A tryptophan in a loop at the very end of the target chain marked one edge of the binding site on ribosome maturation factor RimM from an unclassified Sutterella. Beside it lay a surface of strands and loops, which a helical minibinder of 77 residues was modelled to cover. All structures and binding effects described here were predicted by computation, and none was measured in a laboratory.

Target sequence: MSDNKILTVGRTNGAYGVRGWVRVVPFEEPEILAATKRWFLTDIRGNTKTLEVEELKVHGQMLIARITGVLNKEDADALRGRIGVLREDFPEAGEGEVWAADVIGLPVVNQQGVELGRVTEIGTNTVQDIFKVEGGPKVNGKDAVYLIPDVEQYVLEVDLDEGVVRVDWDPSWI

Starting binder: SEEERRRLEEDRRRAGEALEEMERALDEGDVHRAKRSLALFIIYIYLMFRDGPTEELQRALRRMIERLQRLIEERAR

Modelled complex:
Amino acid sequence: MSDNKILTVGRTNGAYGVRGWVRVVPFEEPEILAATKRWFLTDIRGNTKTLEVEELKVHGQMLIARITGVLNKEDADALRGRIGVLREDFPEAGEGEVWAADVIGLPVVNQQGVELGRVTEIGTNTVQDIFKVEGGPKVNGKDAVYLIPDVEQYVLEVDLDEGVVRVDWDPSWI
Amino acid sequence: SEEERRRLEEDRRRAGEALEEMERALDEGDVHRAKRSLALFIIYIYLMFRDGPTEELQRALRRMIERLQRLIEERAR
Repeated sequence: MSDNKILTVGRTNGAYGVRGWVRVVPFEEPEILAATKRWFLTDIRGNTKTLEVEELKVHGQMLIARITGVLNKEDADALRGRIGVLREDFPEAGEGEVWAADVIGLPVVNQQGVELGRVTEIGTNTVQDIFKVEGGPKVNGKDAVYLIPDVEQYVLEVDLDEGVVRVDWDPSWI
Repeated sequence: SEEERRRLEEDRRRAGEALEEMERALDEGDVHRAKRSLALFIIYIYLMFRDGPTEELQRALRRMIERLQRLIEERAR
């Protein structure tokens, strides 16, 4: 895993007011945007530039940001794109928690030593996270896809040092 | 769409069946069946409720998870 990669964590959403504030919409984890003053804006053509964040405030369900050199509504509206943050700039995860970015791609193994596949997606419904696990051995001649609830009864350990997710899961539960 | 409505009704039916089986498994002290049934219930609720279950359903889910955990701890003694 490389700590120098840029991960897309949100997007701009136009000006807020006329004095250069930029509306910012985080995707899943707004604390990542708040942890650093160094953001990378990638436009629709794929061009990336570095933004220096002077101030960040909460506004409703989104954030507004003051960016160096952005002085008015026109400047703010011109900042269009996806916002990235270097993995090395992420805050430490909460106690007992891991970032989704660190879990996606990890192999998943059950208590019987069966490799179930790899985590390809992490879904959420505001209460419950689900690991989507695929790419493992076929079951009854078909590709297997598992939806494993991220609660301690099923996800026993996310071991980032060894790079594996350990679960209590029976492949027949599909 | 018609397909989406049919899928939602099927997910609701499957969630109900999983809930009934979980209650039976808990009453019988069968940890494996209870674990399987709870997983299925969570999965179907996840598929039905994009914005999350109601607060009442969330509380029921937490209580069912706690009942399963208590059974697991009792069997480990």

The binder's second helix ran from that tryptophan, W173, past the target's Y154, W169 and L147 to the strand bearing G123 and T124. Its third helix reached the target's V127 and Q153. Each variant was made from the running best, initially this starting design.

R36F ranked far worse than the start. The arginine, in helix 2, had rested against the target's W173, whereas the phenylalanine variant could not be placed reliably. A flexible, positively charged side chain can lie along an indole ring, and a rigid aromatic was apparently no substitute.

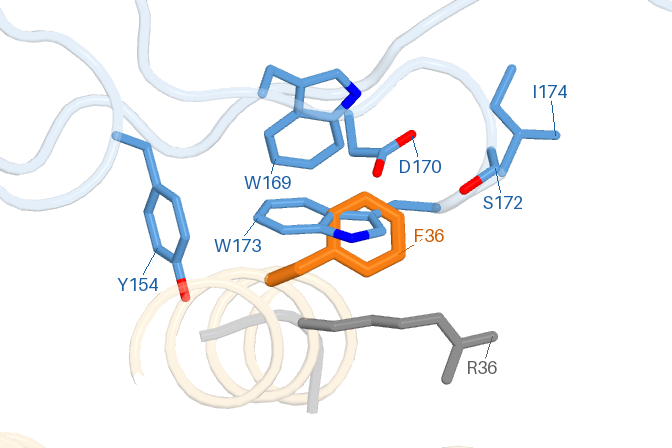
R36F laid onto the earlier pose, with the old side chain gray, the new one orange and target residues, including W169, D170 and W173, blue. In every panel, a dashed line is a polar contact in that particular model; the description keeps to bonds found in a majority of the models.

Q58E, in helix 3, probably came out behind in the prediction. Glutamine and glutamate both lay against the target's V127, so the contacts did not explain the difference, although a charge may be less welcome beside a nonpolar valine.

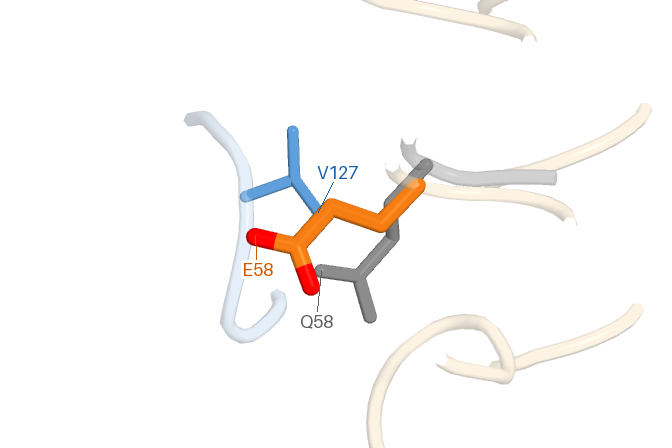
Q58E beside the target's V127.

I43T underperformed badly in silico. In helix 2, the isoleucine had nestled against the target's L147 and W169, and with threonine no dependable binding arrangement emerged. Threonine kept the branched shape but was smaller and more polar, a likely mismatch for this hydrophobic patch.

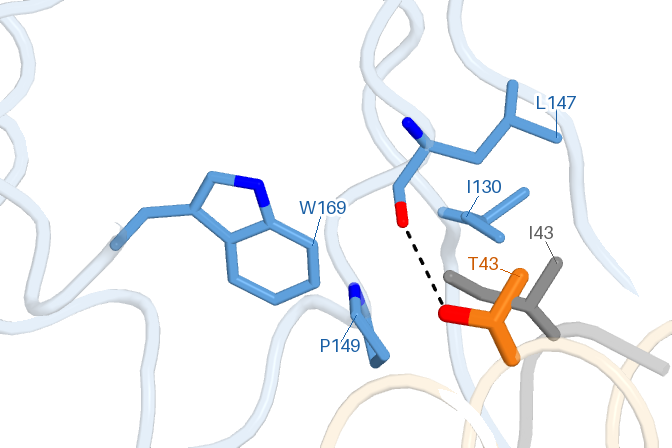
I43T with the target's I130, L147, P149 and W169.

I43L also ranked far worse, leaving the binder's placement uncertain. Because leucine matches isoleucine in size and is similarly hydrophobic, the result suggested that the fit against the target's L147 and W169 depended on where the side chain branched.

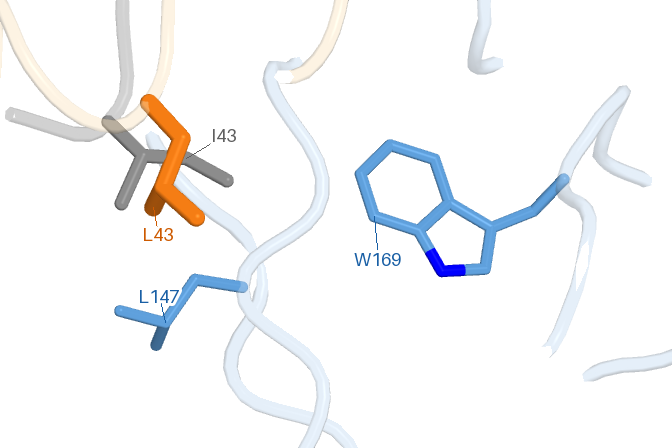
I43L laid onto the earlier pose, near the target's L147 and W169.

I43A was predicted to impair binding severely, and it yielded no trustworthy complex. A lone methyl group presumably could not fill the space that isoleucine had occupied beside the target's L147 and W169.

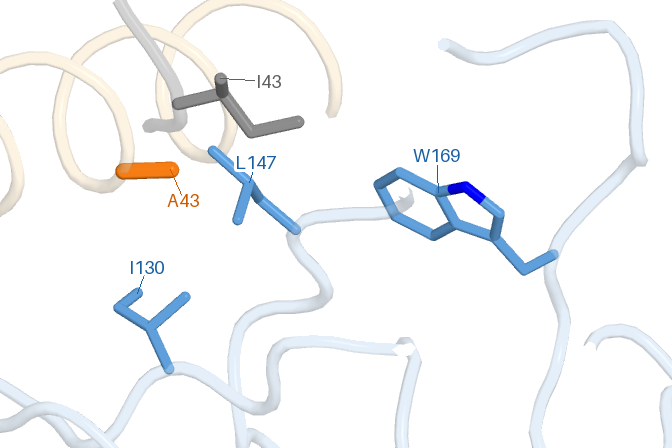
I43A with the target's I130, L147 and W169.

Q69E came out behind the running best in the prediction. The helix 3 glutamine had formed a hydrogen bond with the target's Q153, while the variant's position on the target was unclear. Glutamate lacks the amide's hydrogen-bond donor, which may have undone that pairing.

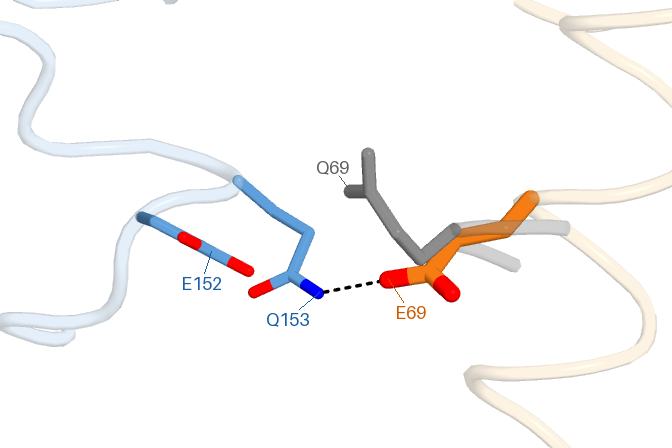
Q69E near the target's E152 and Q153.

With Y46I, the design ranked far worse. The tyrosine, late in helix 2, had spread across the target's G123, T124, N125 and I130, and without it the docking became unreliable. Glycine leaves a strand's backbone exposed to a flat ring, and a short, branched side chain probably could not cover the same surface.

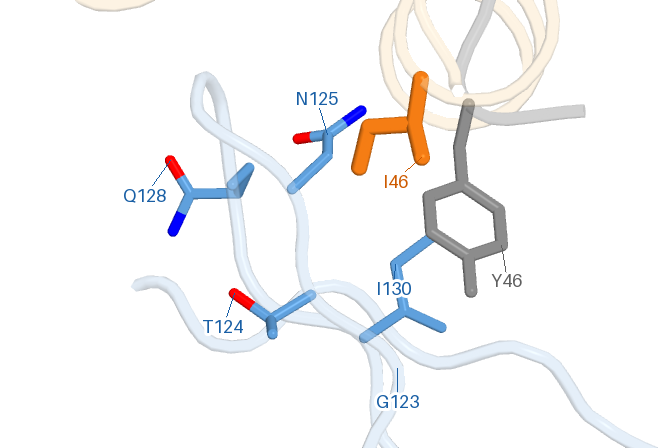
Y46I with the target's G123, T124, N125, Q128 and I130.

L38R underperformed in silico. This helix 2 leucine had only grazed the target's Y154, yet the arginine variant had no well-defined placement. So slight a contact offered little explanation, though a long, charged side chain may have been hard to accommodate there.

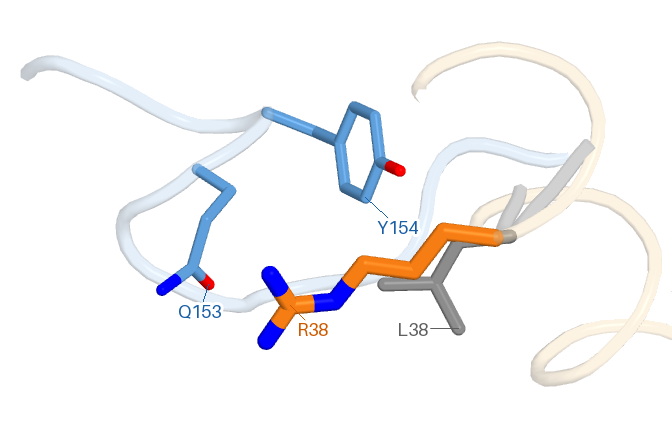
L38R beside the target's Q153 and Y154.

A39I fell far behind in the prediction. The helix 2 alanine had sat against the target's Y154 and W169, with its backbone hydrogen-bonded to Y154. Isoleucine gave no credible docking, plausibly because its bulk prevented such a close approach.

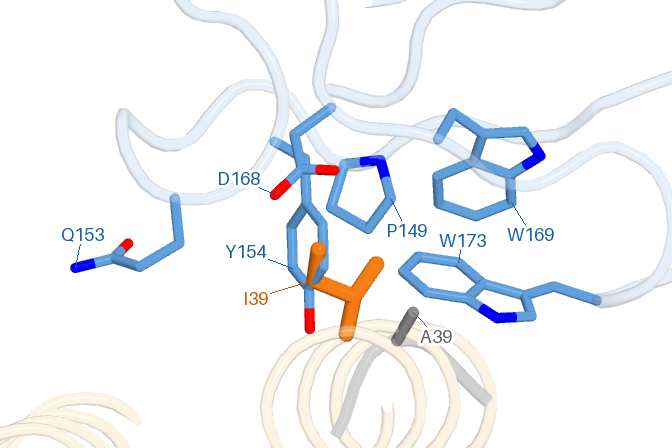
A39I laid onto the earlier pose, among target residues including P149, Y154 and W169.

D51Y, in the loop after helix 2, ranked worse. The aspartate had brushed the target's T126, whereas the tyrosine found no lasting partner. The hydrogen bond between the binder's Q69 and the target's Q153 also disappeared, so the cost may have been indirect.

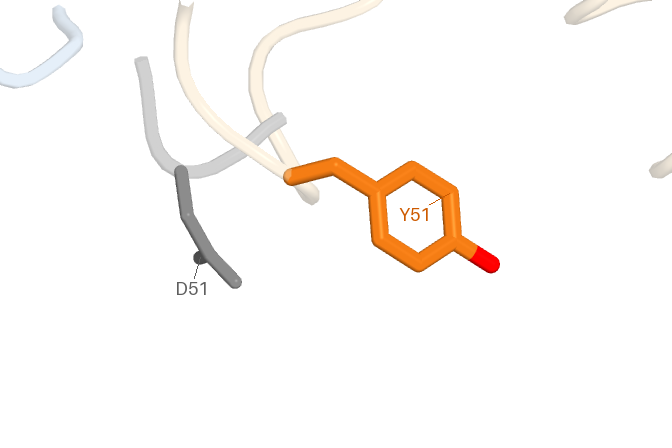
D51Y, with no target residue close enough to be drawn.

L47S was predicted to impair binding greatly. The leucine, near the end of helix 2, had made only glancing contact with the target's L147, but with serine the complex was poorly determined. That contact alone did not account for so large an effect; leucine may also have supported the helix, which serine tends to destabilize.

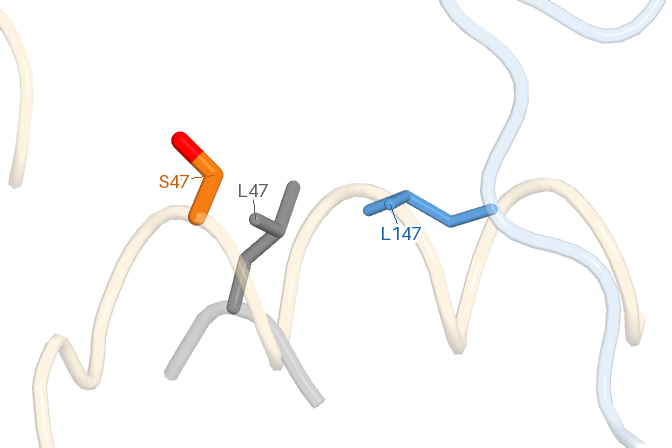
L47S near the target's L147.

M22F outperformed the starting design in silico and became the running best. Neither residue at this helix 1 position made steady contact with the target. Elsewhere, the binder's I43 gained contact with the target's I174 and its L68 with the target's Q153, while its P53 left the target's V127. The ring may have acted by adjusting how the binder's helices sat together.

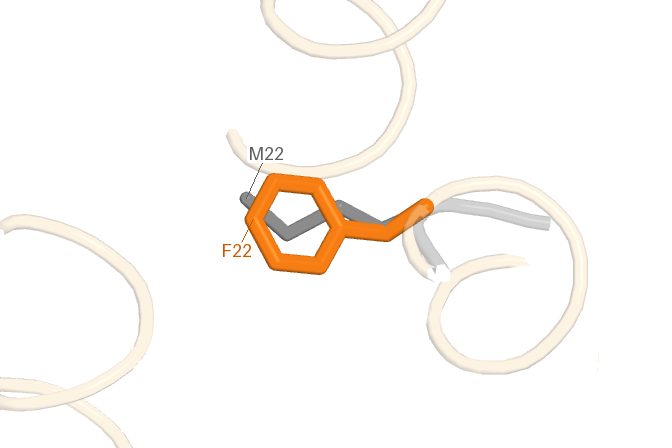
M22F, with no target residue near enough to be shown.

I43F, added to the design carrying M22F, ranked far worse. Isoleucine had been touching the target's L147, W169 and I174, and phenylalanine left the binding mode unresolved. Together with the earlier replacements, this pointed to a requirement for isoleucine's particular shape.

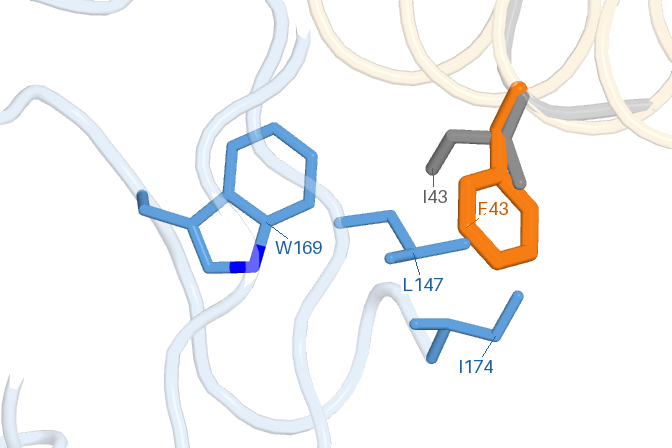
I43F laid onto the earlier pose, with the target's L147, W169 and I174.

L40F was predicted to improve binding and was carried forward, making M22F/L40F the running best. Where the helix 2 leucine had scarcely reached the target's W173, phenylalanine lay against both W173 and I174, suggesting that the larger ring bridged a gap to this hydrophobic tail. Other contacts shifted too: the binder's I43 exchanged the target's W169 and I174 for P149, its I42 met the target's Q128, and its P53 returned to the target's V127.

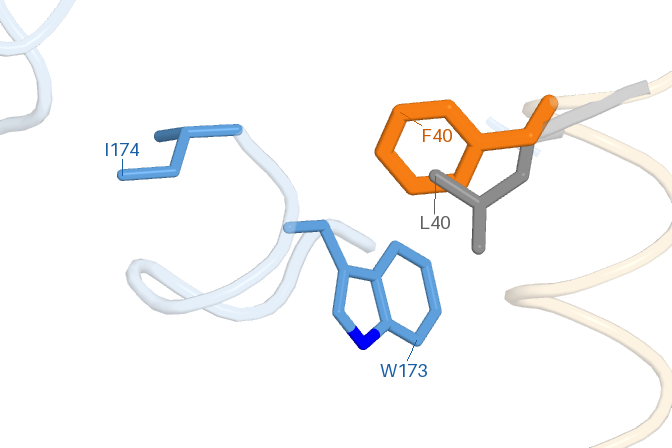
L40F beside the target's W173 and I174.

K35V underperformed the new running best in silico by a wide margin. The helix 2 lysine had formed a salt bridge with the target's D168, leaned on W173 and hydrogen-bonded through its backbone to Y154. The variant could not be positioned with any certainty, probably because valine offered neither the charge nor the reach.

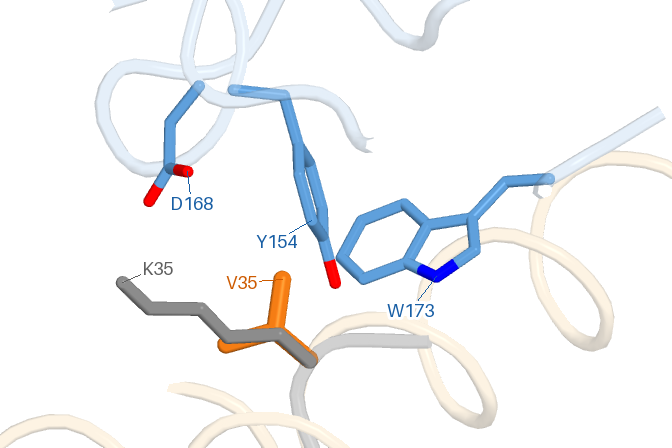
K35V laid onto the earlier pose, with the target's Y154, D168 and W173.

Y46W ranked about level with the running best and was not kept. Tryptophan preserved the contacts with the target's G123, T124, N125 and I130, and it also touched Q128 and hydrogen-bonded to that residue's backbone. These additions brought no clear predicted gain, which suggested that either broad ring covered the surface adequately.

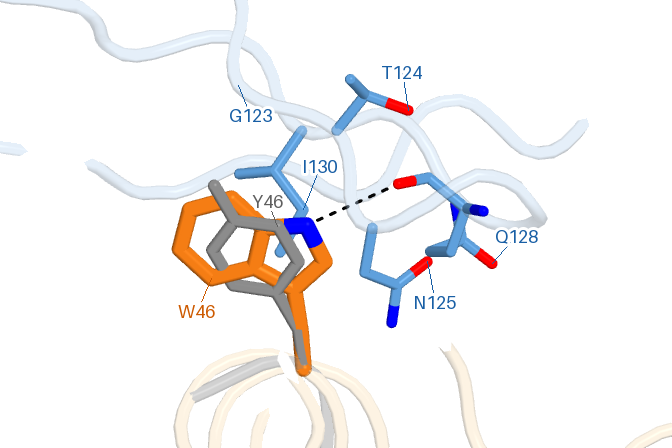
Y46W with the target's G123, T124, N125, Q128 and I130.

A39R came out far behind in the prediction. Alanine's close fit against the target's Y154 and W169 gave way to an uncertain placement. Since charged arginine and nonpolar isoleucine fared alike, lack of room was the likeliest common cause.

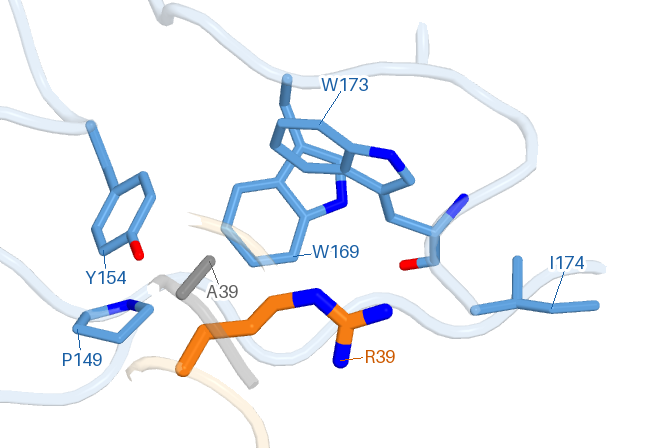
A39R among target residues including Y154, W169 and W173.

The best design overall was M22F/L40F, which ranked far better than the start and had a confidently predicted interface.

Final binder: SEEERRRLEEDRRRAGEALEEFERALDEGDVHRAKRSLAFFIIYIYLMFRDGPTEELQRALRRMIERLQRLIEERAR

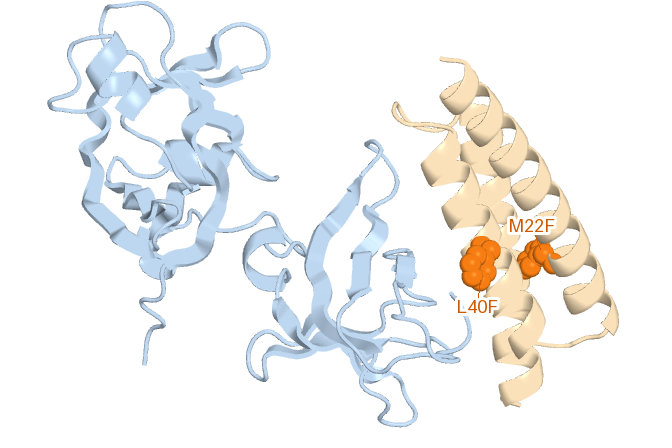
The whole final complex, with the target pale blue, the binder pale orange and the side chains changed by M22F/L40F shown as orange spheres.

Against this target, the predictions favored an interface carried by the binder's second helix. Around the target's W173, they preferred long, positively charged side chains at binder positions 35 and 36, with K35 paired to the target's D168, and a phenylalanine at 40 that reached W173 and I174. In the middle of the helix, they called for a small alanine at 39, against the target's Y154 and W169, and specifically isoleucine at 43, against L147 and P149. Position 46 was best served by a broad aromatic ring, tyrosine or tryptophan, over the target's G123 to N125 and I130.

Beyond these binder positions, the predictions favored phenylalanine at 22, leucines at 38 and 47, aspartate at 51, and a neutral glutamine at 69 and probably at 58. The changes they most strongly disfavored were added bulk at 39, every tested departure from isoleucine at 43, hydrophobic replacements at 35 or 36, loss of the ring at 46, and serine at 47.